# Mutating a minibinder against an RNA methyltransferase

The starting design is a 64-residue helical minibinder that rests its third and fourth helices against ribosomal RNA small subunit methyltransferase G from Nautiliales. All structures and binding effects here are computed rather than measured.

Target sequence: MNKFDIFTNELLKWNKVHKFTNYKTPEEIREQIEDSLYPLEKIKHYKTALDIGTGAGFPGLVLAIAMPETKWYLVEPLKKRYSFLNYMKIKLNLDNVKIVPSRLEKADIDPVELITTRAVMPTSKIIEISRPYLEKNGKILLYKGSNALEELKEAKVNAEIISKGNRNYIFIKDI

Starting binder: DYEEVARDPELRRLVRDAKRAGLSDDEIWFRVLVELEDRTSTEDAARLIRELERNGFIERVVAE

Modelled complex:
Amino acid sequence: MNKFDIFTNELLKWNKVHKFTNYKTPEEIREQIEDSLYPLEKIKHYKTALDIGTGAGFPGLVLAIAMPETKWYLVEPLKKRYSFLNYMKIKLNLDNVKIVPSRLEKADIDPVELITTRAVMPTSKIIEISRPYLEKNGKILLYKGSNALEELKEAKVNAEIISKGNRNYIFIKDI
Amino acid sequence: DYEEVARDPELRRLVRDAKRAGLSDDEIWFRVLVELEDRTSTEDAARLIRELERNGFIERVVAE
């Protein structure tokens, strides 16, 4: 059984007990895995990365599974969420993962090459809180829905956008 | 520290109670992890789980 199958089964089991997410079927969880992995080819070369607000594993845990040579910091302040992430780290033997149980602003993490997030936050706020944690020439990758373009115009940043249906994957440059 | 955790009466009771309730070893390990995360860092808690598992912690507690 591959690591994504194990993750899917564990998340389904946990949703029954803890009501983590509204995902009720393996197919719904696999859709979230596919969403997380959609921009993988553009980021698989980074050596260090940080995910803001990983929640039940999206996108940060999924990306960490797919990028075993990248050190991933999964920043998640809520106990039930980061305990599940830590459990998955142990069960999947993800030695490249460090769980950071805090809000990003309070984290003691050296700057990284890539920051990812699917968190519900304005783009300008994400950039602001991310800036101390980015290496020179570091990138931010945002996972956004339909309102991505409006938020991006207000932030006035240099970005590349990749779209699939209602999903937008925004690469913010020159931070 | 591993030695303090392995001898801790509250953790041992947690394991015994979970076993009596019919929880699987996976469910027991999660509960031990959650408890350790209240006592130390997430990194140390993960390391301690691996050490406890390697040393047969659940089996030893149940055998007592």

On binder helix 3, Phe30 and Leu33 cover a target patch that includes Trp14, Tyr87 and Ile90. Binder Asp26 pairs with target Lys91, and binder Glu37 and Asp38 with target Lys79. Helix 4 meets target Tyr82, Ile90, Asp95 and Lys98.

Each candidate mutates the best binder so far, called the parent.

## 1. p.Thr42Tyr/p.Arg50Met

Problem: Is the p.Thr42Tyr/p.Arg50Met candidate predicted to bind worse than the parent?

Solution: Yes, far worse. Binder Thr42 nestles against target Tyr82 and Pro101 and hydrogen-bonds to the target's Ile99 backbone, while binder Arg50 forms a salt bridge with target Asp95. The candidate cannot be placed reliably. Tyrosine may be too bulky, and methionine has no charge for the bridge.

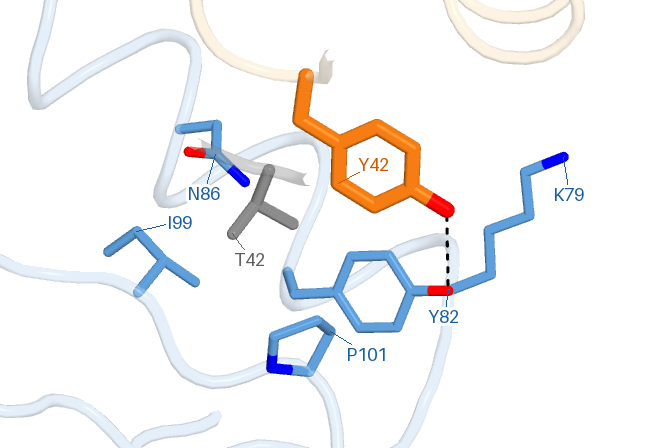
Close-up of p.Thr42Tyr, with the old side chain gray, the new one orange, and target residues including Tyr82, Ile99 and Pro101 blue. In every panel, a dashed line is a polar contact in that particular model; the description keeps to bonds found in a majority of the models.

## 2. p.Val34Ala/p.Glu37Asp

Problem: Rank p.Val34Ala/p.Glu37Asp against the parent: which is expected to bind more strongly?

Solution: The parent, by a wide margin. Its Glu37 pairs with target Lys79 and hydrogen-bonds to target Ser83 and Asn86, whereas its Val34 contributes through the backbone. No dependable complex emerges, perhaps because aspartate keeps the charge but falls one carbon short.

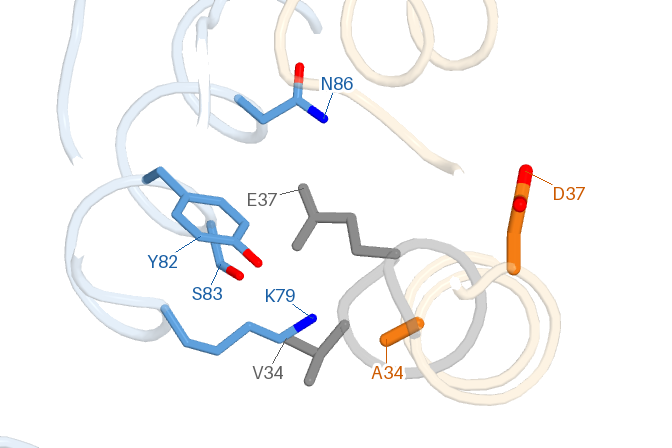
The p.Val34Ala/p.Glu37Asp candidate overlaid on the parent's pose, beside target Lys79, Tyr82, Ser83 and Asn86.

## 3. p.Asp38Glu/p.Arg50Glu

Problem: Could you say whether the binder attaches better after p.Asp38Glu/p.Arg50Glu?

Solution: No, it is predicted to attach much less well. Both positions form salt bridges in the parent, with target Lys79 and Asp95 respectively. The candidate's placement is uncertain, but its Glu50 may repel the target aspartate, and its longer Glu38 may meet the lysine poorly.

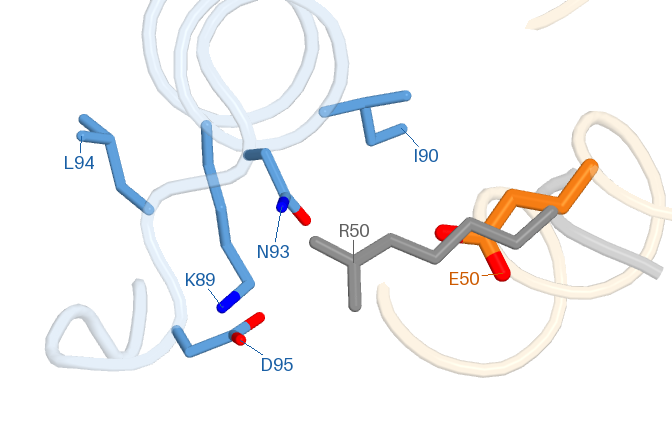
The p.Arg50Glu site with target Lys89, Asn93 and Asp95.

## 4. p.Leu33Ser/p.Arg50Glu

Problem: Would p.Leu33Ser/p.Arg50Glu outcompete the parent for the target?

Solution: No, it is expected to lose heavily. Binder Leu33 lies against target Asn86, Tyr87 and Ile90, a surface that small, polar serine probably cannot cover. With no convincing pose, and the charge reversal at position 50 present again, the two effects cannot be separated.

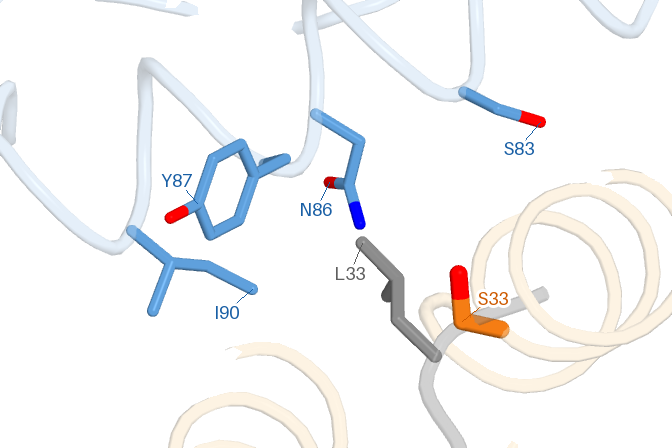
The p.Leu33Ser site with target Asn86, Tyr87 and Ile90.

## 5. p.Asp26Gln/p.Glu43Asp

Problem: Can I order p.Asp26Gln/p.Glu43Asp without worrying about losing binding?

Solution: No, predicted binding drops sharply. The parent's Asp26 and Glu43 pair with target Lys91 and Lys98. Neutral glutamine cannot form the first bridge, while aspartate could keep the second. The lost charge is a plausible cause, though no trustworthy structure confirms it.

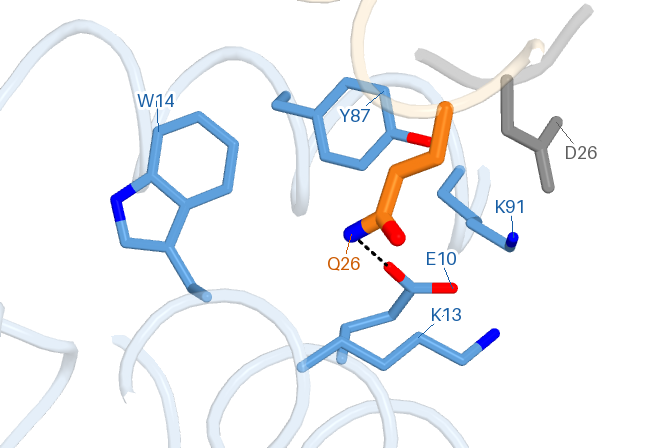
The p.Asp26Gln site with target Glu10, Lys13 and Lys91.

## 6. p.Glu43Asp/p.Arg50Lys

Problem: Would p.Glu43Asp/p.Arg50Lys bind any differently from the parent?

Solution: Yes, it is predicted to bind more strongly, and becomes the parent. Binder Asp43 keeps the bridge to target Lys98, though it no longer packs there. Binder Lys50 retains target Asp95 as a partner, leans on target Ile90 and hydrogen-bonds to target Asn93. It also avoids arginine's close approach to target Lys89, which may ease repulsion.

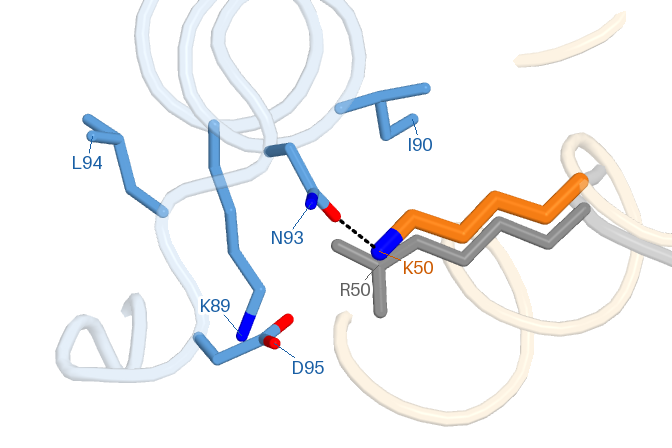
The p.Arg50Lys site with target Lys89, Ile90, Asn93 and Asp95.

## 7. p.Glu27Leu/p.Leu33Ile/p.Val34Met

Problem: Is p.Glu27Leu/p.Leu33Ile/p.Val34Met worse at binding than the parent?

Solution: Yes, its computed binding is far worse. Binder Leu27 and Met34 add packing against target Val17 and Lys79, but binder Ile33 loses leucine's contacts with target Tyr87 and Ile90. Although binder Asp26 and Trp29 pick up that tyrosine, the binder's Glu37 loses its salt bridge and its Thr42 the bond to target Ile99. The losses apparently outweigh the gains.

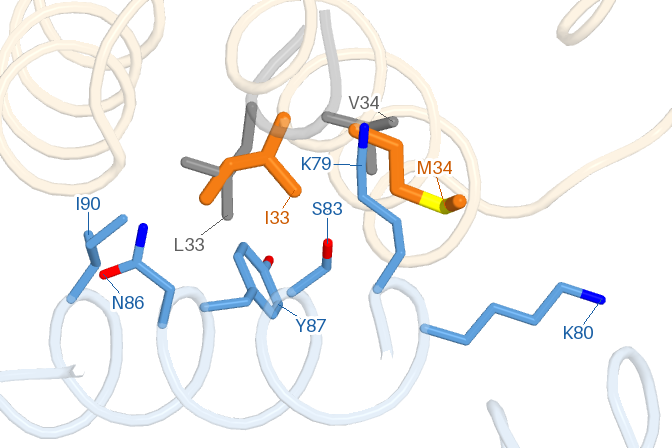
The p.Leu33Ile/p.Val34Met sites with target Lys79, Asn86, Tyr87 and Ile90.

## 8. p.Asp26Glu/p.Trp29Val

Problem: Which ranks higher in predicted binding, p.Asp26Glu/p.Trp29Val or the parent?

Solution: The parent, by far. Its Asp26 bridges target Lys13 and Lys91, and its Trp29 has no consistent target contact. The candidate finds no clear placement. Since glutamate preserves the charge, one guess is that tryptophan supports the binder's own structure.

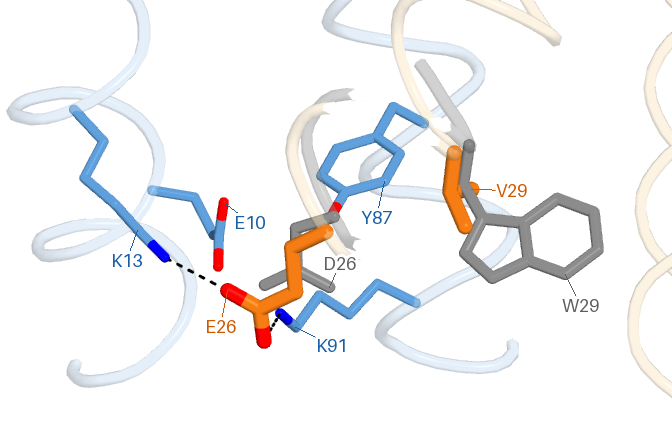
The p.Asp26Glu/p.Trp29Val sites with target Lys13, Tyr87 and Lys91.

## 9. p.Asp26Tyr/p.Glu27His/p.Glu37Asp

Problem: Could you tell me whether p.Asp26Tyr/p.Glu27His/p.Glu37Asp makes the binder attach better?

Solution: No, modelled attachment is much poorer. Tyrosine removes the charge facing target Lys13 and Lys91, histidine replaces a side chain resting on target Trp14, and aspartate again shortens binder position 37. Any of these could contribute, and the new contacts are unresolved.

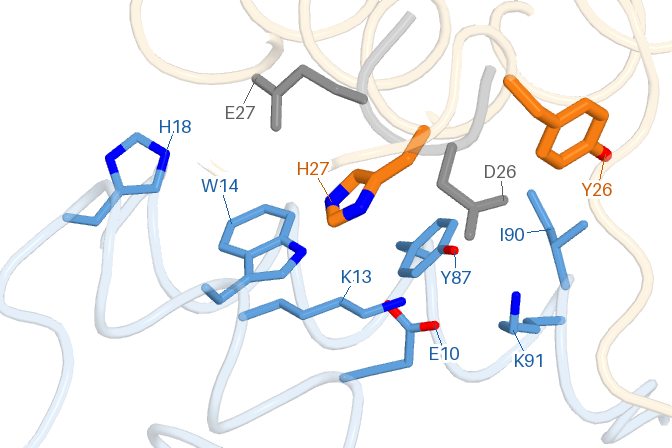
The p.Asp26Tyr/p.Glu27His sites with target Lys13, Trp14 and Lys91.

## 10. p.Asp26Glu/p.Ile49Val/p.Glu53Met

Problem: Would p.Asp26Glu/p.Ile49Val/p.Glu53Met outcompete the parent?

Solution: Yes, the prediction suggests it would, and all three mutations carry forward. Binder Glu26 keeps both lysine bridges. Binder Val49 still touches target Ile90, now joined by binder Met53, where glutamate had no steady contact. Binder Asp43 also gains a bridge to target Lys89. Fuller nonpolar cover of the isoleucine may help, but no mutation is tested alone.

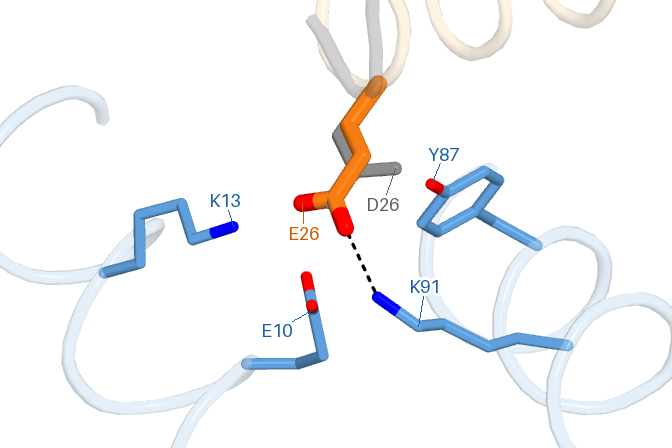
The p.Asp26Glu site with target Glu10, Lys13 and Lys91.

## 11. p.Lys19Arg/p.Arg60Pro

Problem: Can I order p.Lys19Arg/p.Arg60Pro and expect to keep binding?

Solution: No, binding is predicted to fall steeply. Neither position steadily touches the target before or after, so contacts do not explain this. Proline lacks the backbone hydrogen that helices use and might disturb binder helix 5.

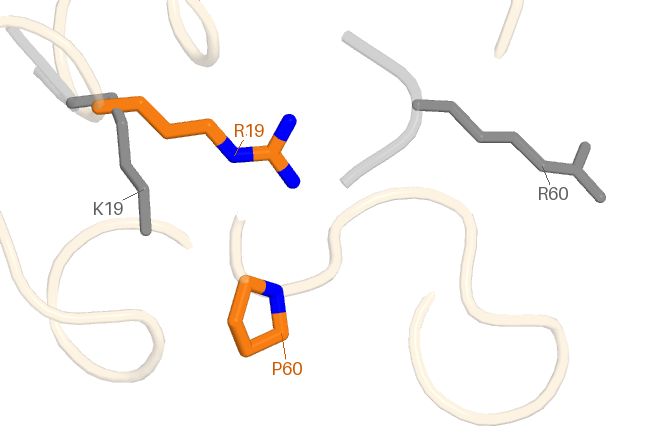
The p.Lys19Arg/p.Arg60Pro sites, with no target residue near enough to draw.

## 12. p.Glu26Leu/p.Thr42Arg/p.Lys50Arg

Problem: Would p.Glu26Leu/p.Thr42Arg/p.Lys50Arg change how strongly the binder holds the target?

Solution: Yes, the modelled hold is far weaker. Leucine cannot bridge target Lys13 and Lys91, binder Arg42 may crowd threonine's niche beside target Tyr82, and binder Arg50 may restore the repulsion from target Lys89. Without a credible pose, these remain inferences.

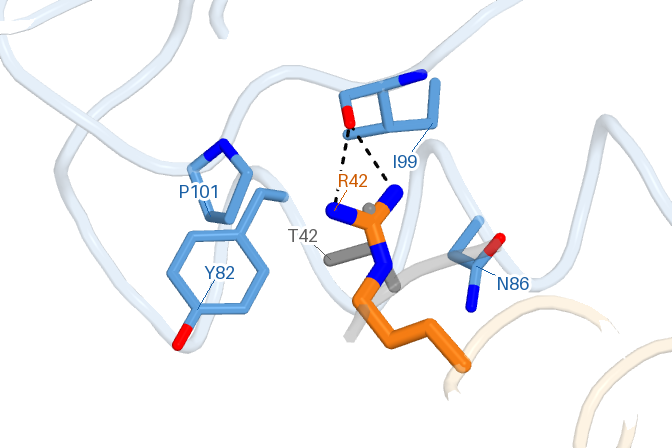
The p.Thr42Arg site with target Tyr82, Asn86, Ile99 and Pro101.

## 13. p.Asp38Glu/p.Val49Arg/p.Lys50Arg

Problem: Is p.Asp38Glu/p.Val49Arg/p.Lys50Arg a worse binder than the parent?

Solution: Yes, it is predicted to be much worse. The parent's Val49 and Lys50 both touch target Ile90, where two bulky, charged arginines probably fit poorly. Lengthening binder Asp38 may also strain its bridge to target Lys79. The candidate's own contacts cannot be established.

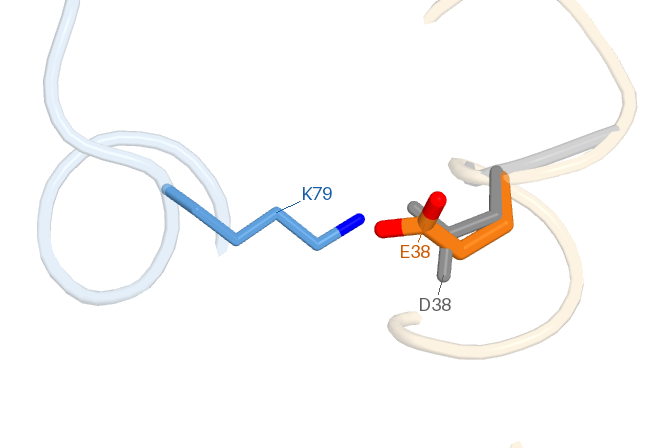
The p.Asp38Glu mutation overlaid on the parent's pose, beside target Lys79.

## 14. p.Glu37Pro/p.Val49Ala

Problem: Rank p.Glu37Pro/p.Val49Ala against the parent: which binds more strongly?

Solution: The parent is predicted to be far stronger. Binder Pro37 still touches target Tyr82 but loses glutamate's salt bridge and hydrogen bonds, while binder Ala49 only grazes target Ile90. The binder shifts, and its Glu26 parts from target Lys91. Proline may also distort helix 3.

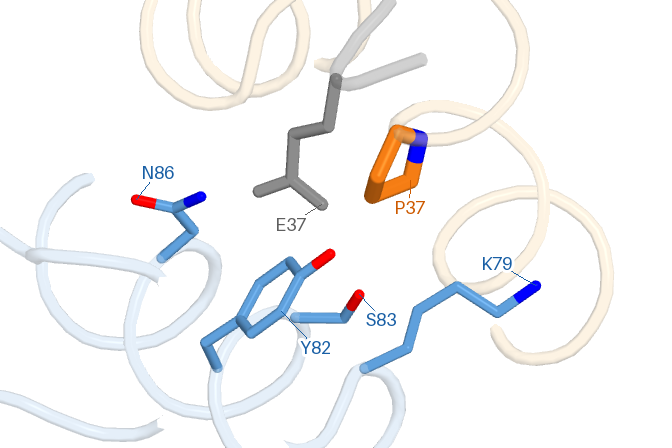
The p.Glu37Pro site with target Lys79, Tyr82, Ser83 and Asn86.

## 15. p.Phe30Trp/p.Val34Ala

Problem: Could you say whether attachment improves after p.Phe30Trp/p.Val34Ala?

Solution: Yes, predicted attachment is better, and this candidate becomes the parent. Binder Trp30 keeps target Trp14 and Tyr87, and trades target Ser83 for Lys13 and Val17. Binder Ala34 preserves the backbone bond to target Lys79. The binder's Glu26 gains packing and a hydrogen bond with target Tyr87, though its Glu37 loses a salt bridge. The small alanine may make room for the larger ring one turn away.

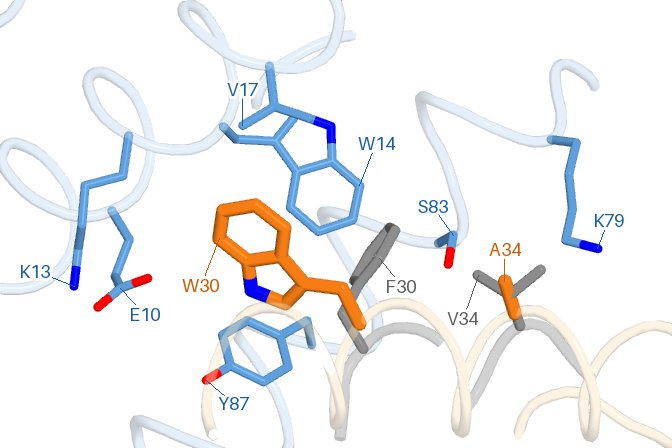
The p.Phe30Trp/p.Val34Ala sites with target Lys13, Trp14, Val17, Lys79 and Tyr87.

## 16. p.Leu33Ile/p.Lys50Glu

Problem: Would p.Leu33Ile/p.Lys50Glu beat the parent in competition for the target?

Solution: No, it is expected to lose badly. Isoleucine branches nearer the backbone and may miss leucine's fit against target Tyr87 and Ile90. The parent's Lys50 contacts target Ile90 and Asn93, and although it no longer bridges target Asp95, a glutamate here could still repel that acid. No reliable pose settles the matter.

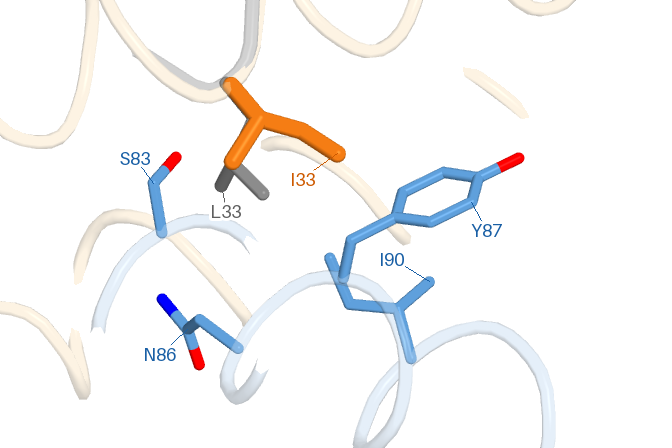
The p.Leu33Ile mutation overlaid on the parent's pose, beside target Asn86, Tyr87 and Ile90.

## What the target wants

Candidate 15 is the best design, with a confidently modelled interface and far better predicted binding than the start. It carries p.Asp26Glu/p.Phe30Trp/p.Val34Ala/p.Glu43Asp/p.Ile49Val/p.Arg50Lys/p.Glu53Met.

Final binder: DYEEVARDPELRRLVRDAKRAGLSDEEIWWRVLAELEDRTSTDDAARLVKELMRNGFIERVVAE

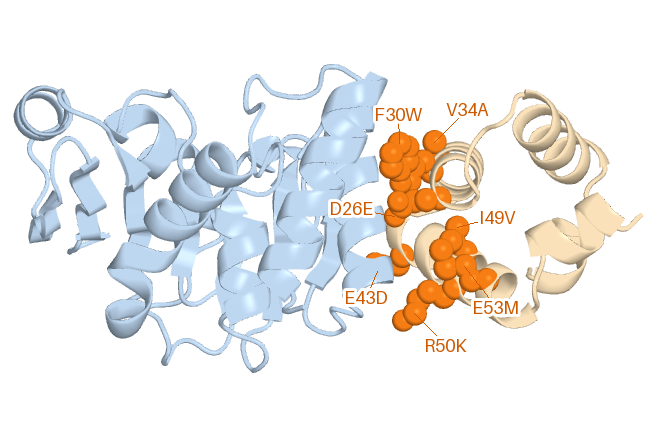
The final complex, with the target pale blue, the binder pale orange and side chains that differ from the start as orange spheres.

The predictions favor a nonpolar center: binder Trp30 against target Trp14, Val17 and Tyr87, and binder Leu33, Ala46, Val49 and Met53 around target Ile90. Alanine suffices at binder position 34, which bonds through its backbone.

Around that center, they favor binder acids at 26, 38 and 43, facing the target's lysines. They also favor binder Glu37 reaching target Ser83 and Asn86, compact binder Thr42 bonding to the backbone of target Ile99, and binder Lys50 beside target Ile90 and Asn93.

Because the mutations come in groups, individual cautions are tentative. On the binder, the predictions argue against neutralizing position 26, replacing Leu33 or Trp29, shortening Glu37, enlarging Asp38 or Thr42, placing arginine or alanine at 49 or an acid at 50, and putting proline in a helix.